The starting design is a 118-residue nanobody (VHH) set against a mostly helical surface of L-rhamnose mutarotase from the Terrabacteria group. Every structure and outcome described here is a computational prediction, judged at the binding interface, and none has been measured.

Target sequence: MQRILSRTRLRAGREHEYDQTHATIPPELAERLRGAGVANWSIWRDGQDLVHLIEVEDYRAMRRSLADDPVNAAWQDVINPLLEADDDYSGNDDGVPLVWTLEGQA

Starting design: EVQLVESGGRLVRTGGSLRLSCAASGSTISDYNFGWFRQAPGKEREVVALIFRVGDLTWHADFVKGRFTISRDNAKNTVYLQMNSLKPEDTAVYYCAAMEPGKGWAYWGQGTQVTVSS

The predicted pose of the binder on its target:
Amino acid sequence: MQRILSRTRLRAGREHEYDQTHATIPPELAERLRGAGVANWSIWRDGQDLVHLIEVEDYRAMRRSLADDPVNAAWQDVINPLLEADDDYSGNDDGVPLVWTLEGQA
Amino acid sequence: EVQLVESGGRLVRTGGSLRLSCAASGSTISDYNFGWFRQAPGKEREVVALIFRVGDLTWHADFVKGRFTISRDNAKNTVYLQMNSLKPEDTAVYYCAAMEPGKGWAYWGQGTQVTVSS
Repeated sequence: MQRILSRTRLRAGREHEYDQTHATIPPELAERLRGAGVANWSIWRDGQDLVHLIEVEDYRAMRRSLADDPVNAAWQDVINPLLEADDDYSGNDDGVPLVWTLEGQA
Repeated sequence: EVQLVESGGRLVRTGGSLRLSCAASGSTISDYNFGWFRQAPGKEREVVALIFRVGDLTWHADFVKGRFTISRDNAKNTVYLQMNSLKPEDTAVYYCAAMEPGKGWAYWGQGTQVTVSS
């Protein structure tokens, strides 16, 4: 189980629209996320910045499988216009580098 | 280009039901994602429900979950919003909109007024 931090950024003035729209997702998309090994996915918004905490079996594989998923693509059609840049489903990174954890400290 | 005309808005009592229609012309609805939006006096417009061109995929805002159902009839080129268990808070002008890929919500109807009385 991996814990991944990822970032996206909203276009200015789209904060309220995002909060309203992404308060839920289509139930079928939630099923596709679980089927891709996602145990949990939380999104925080600080102004225009969105911070994602993703608990997933294999982050890169999840991103690649959803890149071609038509249900995810349909949802991204709604969300991506609110973002400065589309969310990256390439599966080519491990999110934001982790520097330190208390639980990892001896 | 698609043109959208909403209908079905009226005065209804709390607990009542209403069905809104959005007739599309100029294009086939199967080519677009559609949404119902609403705007109450003094409030920002908010998304109520979405129906996607992918299969029967739908989405409903949490504040209408279990009460409203979006649907479509491709043969009639029409999108619907079935509204049940209506509350005074549902009073608003309801808009139908179509999403152009890559551009967001590009086409809008002129709206239909829904009023829910005590």

Residues are numbered sequentially along each chain, without an antibody numbering scheme. In the binder's CDR2 loop, W59 lies against target T21, T24, I25, P26 and W75 and hydrogen-bonds to T24, while F52 covers target A74, W75 and V78. Nearby, binder L50 meets target V78, V54 meets P70, and L57 meets P26 and V71. In CDR3, M99 rests on target D77 and V78. Framework residues E44, V47 and D62 touch target H16, T21 and T24, respectively.

Each step mutates the working design, meaning the best so far, and is compared with it.

## Step 1: M99Q and A106D

After M99Q and A106D in CDR3, does the binder bind the target more or less avidly?

Result: More avidly, the prediction suggests, and both mutations enter the working design. Methionine lay against target D77 and V78, whereas glutamine uses its amide to hydrogen-bond to the D77 backbone. Binder position 106 has no steady contact before or after. The new bond is a plausible cause, but the two mutations are not tested separately.

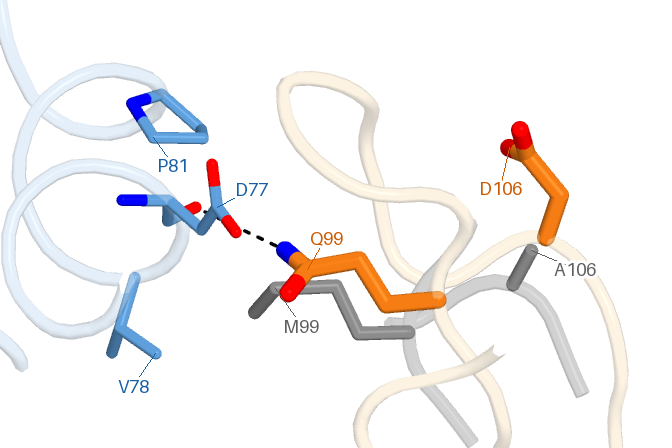
M99Q and A106D with target D77, V78 and P81, showing old side chains in gray, new ones in orange and target residues in blue. Only one of the repeated predictions is pictured each time, with dashes for its possible hydrogen bonds; the text counts only contacts that most of the models share.

## Step 2: F52A

Could F52A in CDR2 give the binder a tighter hold on the target?

Result: No, the predicted hold is far looser, and the mutation is set aside. The phenylalanine ring covered target A74, W75 and V78, a hydrophobic patch that alanine's methyl group probably cannot fill. The variant cannot be placed reliably on the target, so its contacts are unknown.

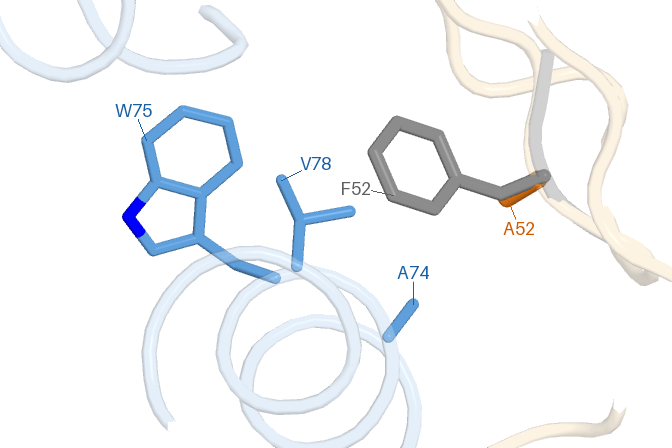
F52A laid onto the earlier design's pose, with target A74, W75 and V78.

## Step 3: V54I and G102K

How would you characterise the binding outcome of V54I in CDR2 with G102K in CDR3?

Result: Predicted binding is about unchanged, and neither mutation is kept. Isoleucine meets target P70 and A74 just as valine did. Binder residue 102 still hydrogen-bonds to target D77 through its backbone, which needs no particular side chain. Binder V47 gains contact with target T21, without evident net benefit.

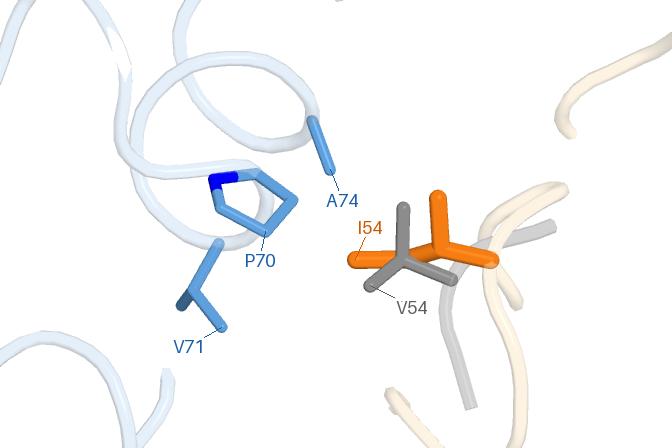
V54I with target P70, V71 and A74.

## Step 4: V54I and G55L

Is it true that V54I and G55L in CDR2 would leave binding unaffected?

Result: Yes, modelled binding is essentially unaffected, and the working design stays as it is. Isoleucine again preserves the contacts with target P70 and A74. Glycine had no steady contact and the leucine only grazes target V71, so it probably buries little extra surface.

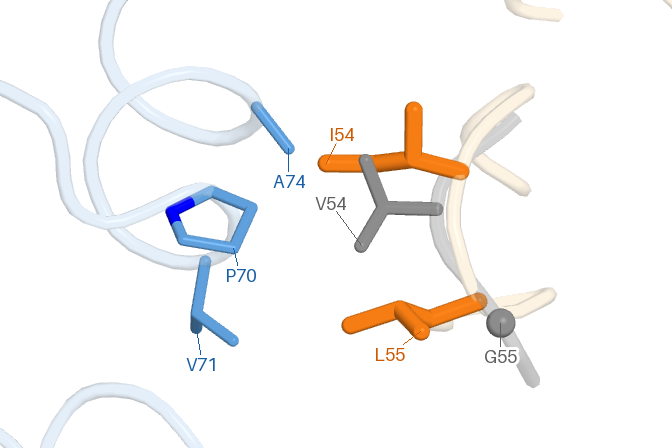
V54I and G55L with target P70, V71 and A74.

## Step 5: F52A and G55L

With F52A and G55L together in CDR2, does the binder bind more or less avidly?

Result: It is predicted to bind more avidly, and both mutations are carried forward. Alanine gives up the ring's contacts with target W75 and V78 and only brushes A74. Leucine, replacing a glycine that had no steady partner, now settles against target P70 and V71.

The wider interface shifts too. Binder R53 gains a salt bridge with target D77, N33 meets target V78, and the R45 backbone hydrogen-bonds to target Q20. Binder L50, V54 and W59 lose contact with target V78, P70 and T21, respectively.

F52A alone was very damaging and G55L alongside V54I was neutral, so the benefit appears to belong to the pair. Removing the ring may let the loop reseat, with leucine supplying a new hydrophobic anchor.

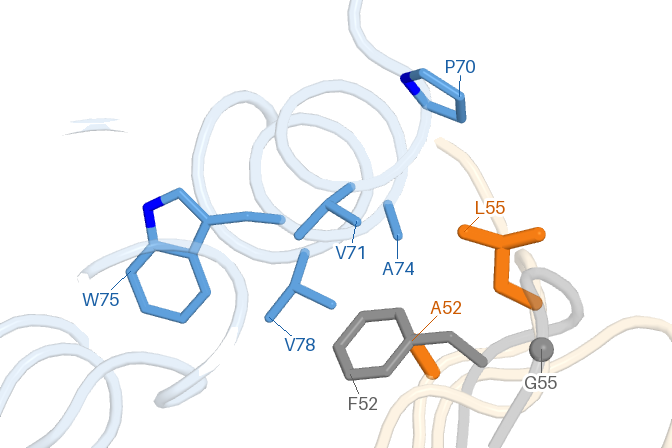
F52A and G55L with target P70, V71, A74, W75 and V78.

## Step 6: G102V

Could G102V in CDR3 tighten the binder's hold?

Result: No, the computed hold is much looser, so glycine stays. Glycine lightly touched target P81, while valine makes a backbone hydrogen bond to target R11, a change that does not explain the loss. Lysine was tolerated here in step 3, before the interface shifted, so the trouble may lie in valine's branched shape or in the loop's new setting.

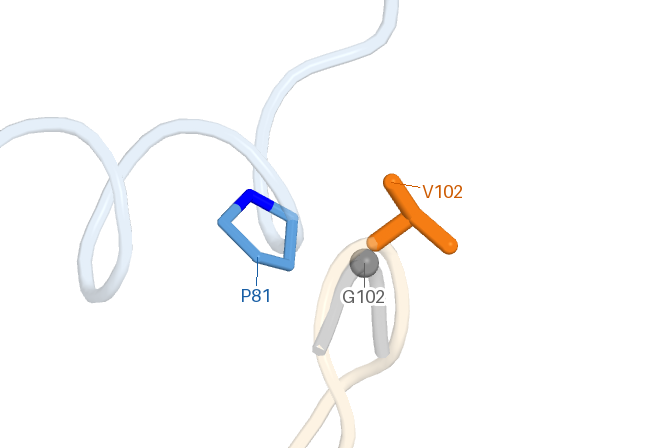
G102V with target P81.

## Step 7: Q99G and K103S

What binding outcome would you expect from Q99G and K103S in CDR3?

Result: Predicted binding is severely impaired, and the pair is dropped. Binder Q99 lay against target V78 and hydrogen-bonded to its backbone, and glycine does neither. Position 103 stays peripheral, with lysine skimming target P81 and serine skimming D77 and P81.

Binder N33 also loses target D77 and V78, and R45 loses its bond to target Q20. New hydrogen bonds from binder E46 and V47 to Q20, and a V47 contact with target T21, evidently do not compensate.

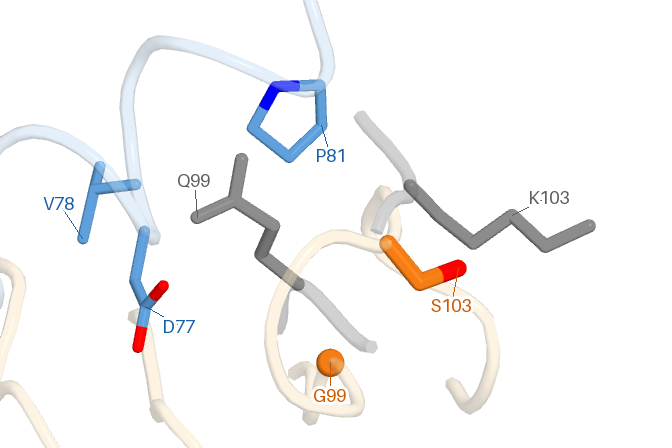
Q99G and K103S with target D77, V78 and P81.

## Step 8: W59Y and G104W

Would W59Y in CDR2 and G104W in CDR3 leave binding as it is?

Result: No, binding is expected to drop, and neither is kept. Tyrosine retains target I25, P26 and W75 but loses both the contact with T24 and the hydrogen bond to its backbone. The new W104 lies against target R14, E17, T21 and L82 and hydrogen-bonds to E17, in an area that glycine only skimmed.

Its binder neighbour W105, however, loses its contacts with E17 and T21. The two large rings may compete for one surface, though either mutation could account for the drop.

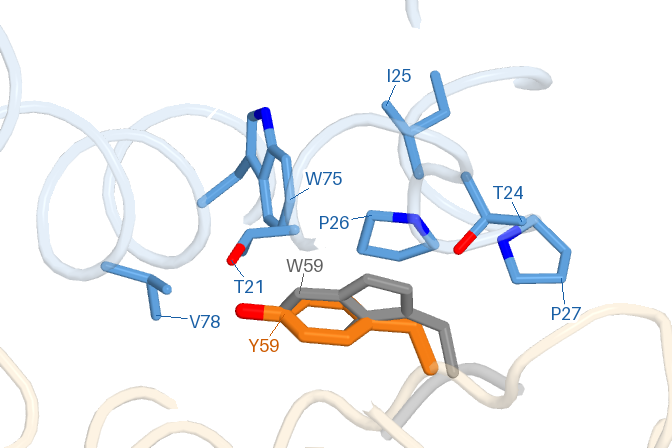
W59Y with target T21, T24, I25, P26, P27, W75 and V78.

## Step 9: R53Y and L57R

After R53Y and L57R in CDR2, is binding more or less avid?

Result: Far less avid in the prediction, so the working design is unchanged. Binder R53 formed a salt bridge with target D77, and L57 rested on target P26, E28 and A74. The pair removes a matched charge and puts a new one on a partly nonpolar patch. Either could hurt, and no dependable binding arrangement emerges to tell them apart.

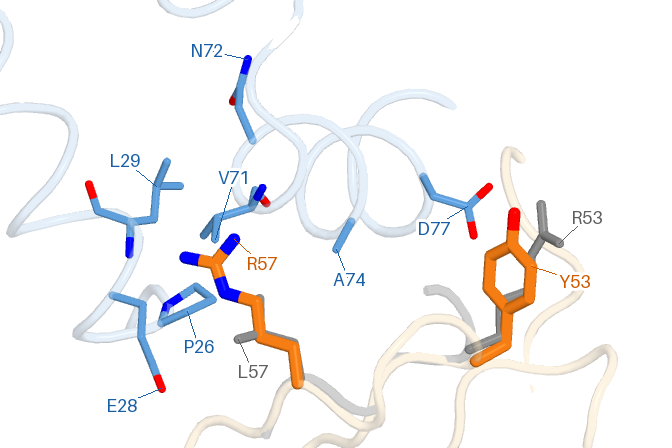
L57R and R53Y laid onto the earlier design's pose, with target P26, E28, L29, V71, N72, A74 and D77.

## Step 10: R53Y

Could R53Y alone give the binder a tighter hold?

Result: No, the modelled hold is far looser, and arginine stays. The variant's placement is again uncertain, but neutral tyrosine cannot form a salt bridge with target D77, which is the likely cost. This mutation is enough to produce a loss like that in step 9, leaving the effect of L57R unknown.

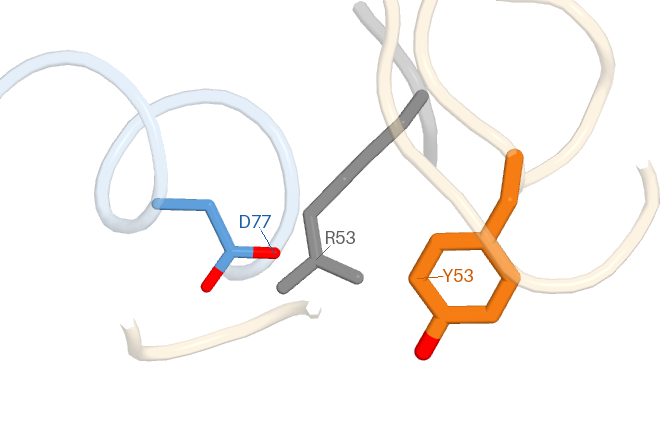
R53Y with target D77.

## Step 11: K103S

How would you characterise the outcome of K103S alone in CDR3?

Result: Predicted binding improves, and serine joins the working design. Both side chains only brush target P81, and the one new feature, binder D106 approaching the like-charged target E17, would normally be unfavorable. The contacts therefore do not explain the gain. Because K103S helps alone, the loss in step 7 now points to Q99G.

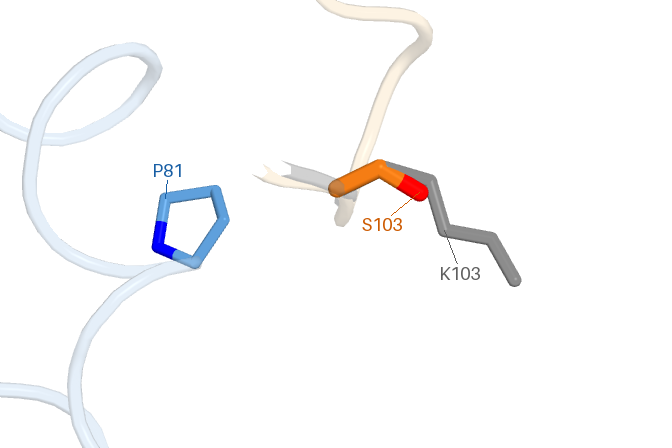
K103S with target P81.

## Step 12: L55I and S103M

Is it true that L55I in CDR2 and S103M in CDR3 would leave binding unaffected?

Result: No, computed binding drops, and both are discarded. Leucine met target P70 and V71, whereas isoleucine meets V71 and A74, and binder L57 loses its own contact with A74. Methionine, like serine, hardly reaches target P81, and binder D106 is no longer close to target E17. Isoleucine branches nearer the backbone and may fit this patch less well, but its effect is not isolated.

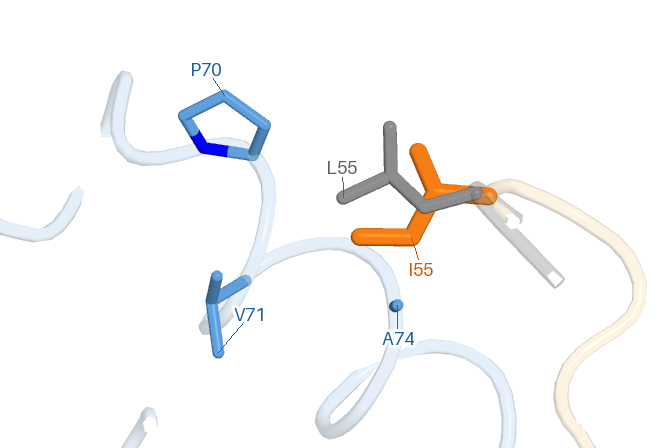
L55I with target P70, V71 and A74.

## Step 13: D106Q

After D106Q in CDR3, does the binder bind more or less avidly?

Result: Much less avidly, by prediction, so aspartate stays. Although it had no steady partner when introduced, binder D106 by now forms a salt bridge with target R14 while lying near E17. Neutral glutamine makes no lasting contact, and the loss suggests that attraction to R14 outweighs repulsion from E17. Elsewhere, binder W59 gains target V78 and binder V54 loses target D77.

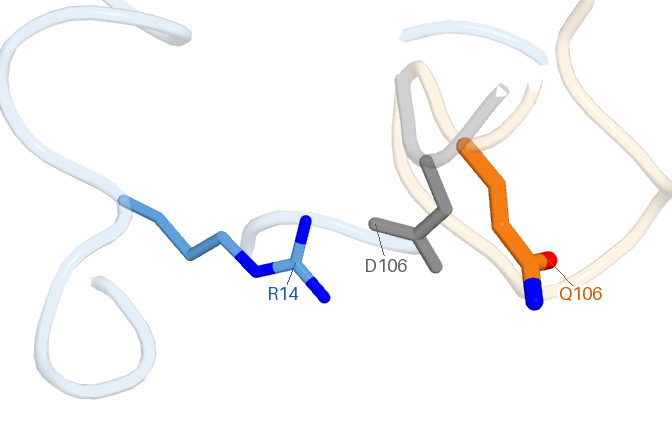
D106Q with target R14.

## Step 14: Q99K

Could Q99K in CDR3 strengthen the binder's hold?

Result: No, a far looser hold is predicted, and glutamine is retained. It fits against target V78 and hydrogen-bonds to that residue's backbone. Lysine is longer and charged, and may be costly to bury beside a valine. This remains tentative because the variant has no reliable position on the target.

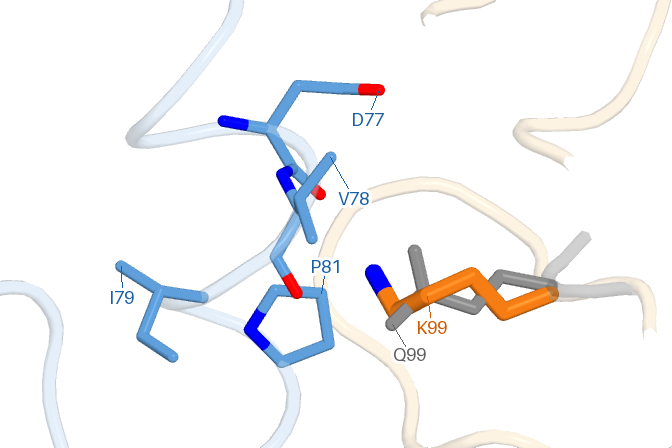
Q99K laid onto the earlier design's pose, with target D77, V78, I79 and P81.

## Step 15: L57V and S103V

What is the binding outcome of L57V in CDR2 with S103V in CDR3?

Result: Modelled binding is greatly impaired, and neither is kept. The shorter valine at 57 retains target P26 and A74 but no longer reaches E28, and binder L55 loses target V71. Position 103 still only grazes target P81. Thinner CDR2 packing is a plausible cause, although step 11 shows that position 103 can matter with hardly any contact.

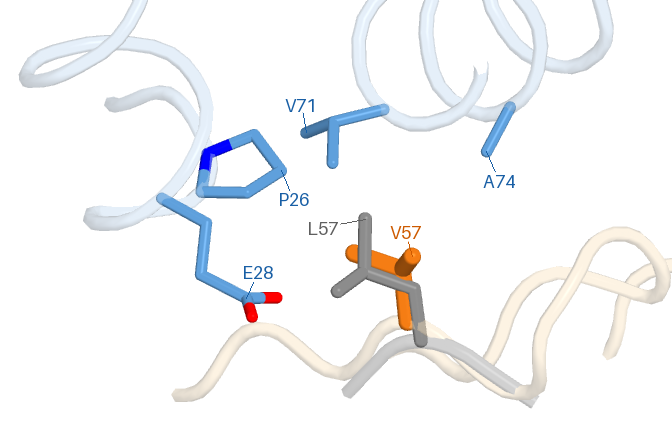
L57V with target P26, E28, V71 and A74.

## Step 16: G102A and W105Y

Would G102A and W105Y in CDR3 leave binding unaffected?

Result: No, predicted binding falls sharply, and the pair is rejected. Tyrosine keeps the packing and backbone hydrogen bond with target E17 but loses tryptophan's hydrogen bond to T21. Alanine, like glycine, just brushes target R11 and P81.

Binder W59 also loses its bond to the target T24 backbone, while binder L50 and W59 gain contact with target T21 and V78, respectively. The lost bonds or a stiffer loop at 102 could be responsible.

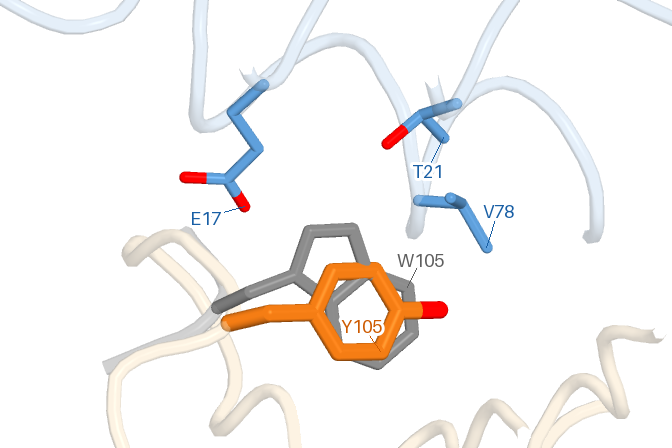
W105Y with target E17, T21 and V78.

## Step 17: R53E

After R53E in CDR2, is binding more or less avid?

Result: Far less avid, the computation suggests, and arginine remains. Glutamate puts a negative charge where arginine paired with the negative target D77. The variant cannot be positioned with confidence, but its outcome and tyrosine's both fit a need for that salt bridge.

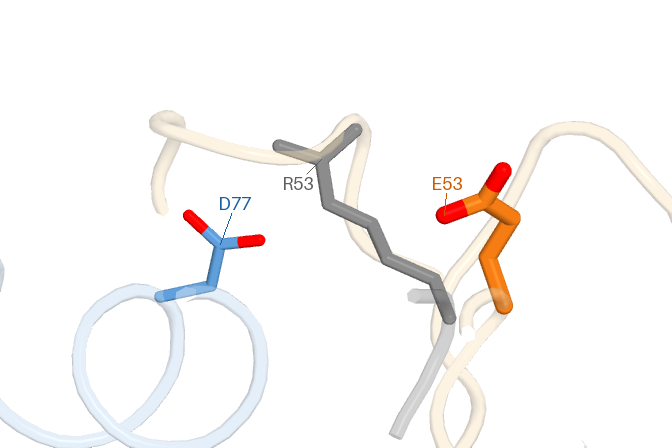
R53E with target D77.

## The final design

The best design is the one reached in step 11, carrying F52A, G55L, M99Q, K103S and A106D. It is predicted to bind far better than the starting design, and its interface is modelled with confidence.

Final design: EVQLVESGGRLVRTGGSLRLSCAASGSTISDYNFGWFRQAPGKEREVVALIARVLDLTWHADFVKGRFTISRDNAKNTVYLQMNSLKPEDTAVYYCAAQEPGSGWDYWGQGTQVTVSS

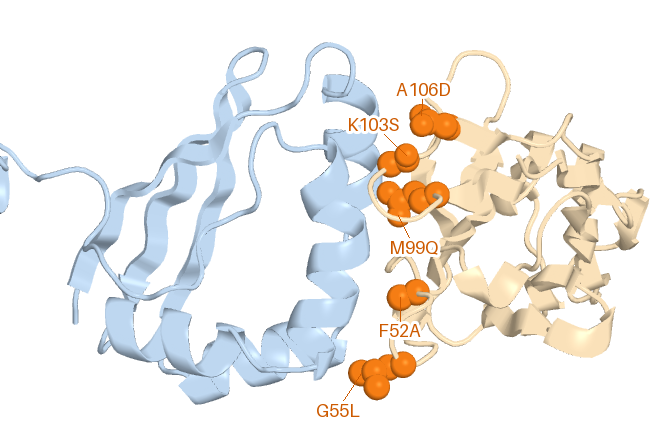
The whole final complex, with the target in pale blue, the binder in pale orange and the side chains that differ from the start as orange spheres.

## What this target wants

The predictions favor two matched charges, binder R53 facing target D77 and binder D106 facing target R14. They also favor neutral, polar glutamine at binder position 99, bonded to the target V78 backbone, with binder N33 engaging D77 and V78 as well.

For packing, they favor leucine at 55 against target P70 and V71, paired with a small alanine at 52. The best design also keeps L57 on target P26, E28 and A74, W59 on target T24 to P26 and W75, and W105 on target E17 and T21. Each tryptophan combines packing with hydrogen bonding, although replacements at these three positions were tested only alongside other mutations. At the rim, glycine at 102 and serine at 103 are preferred.

The predictions argue against removing either salt bridge, putting glycine or lysine at 99, placing valine at 102, or removing the ring at 52 without adding leucine at 55.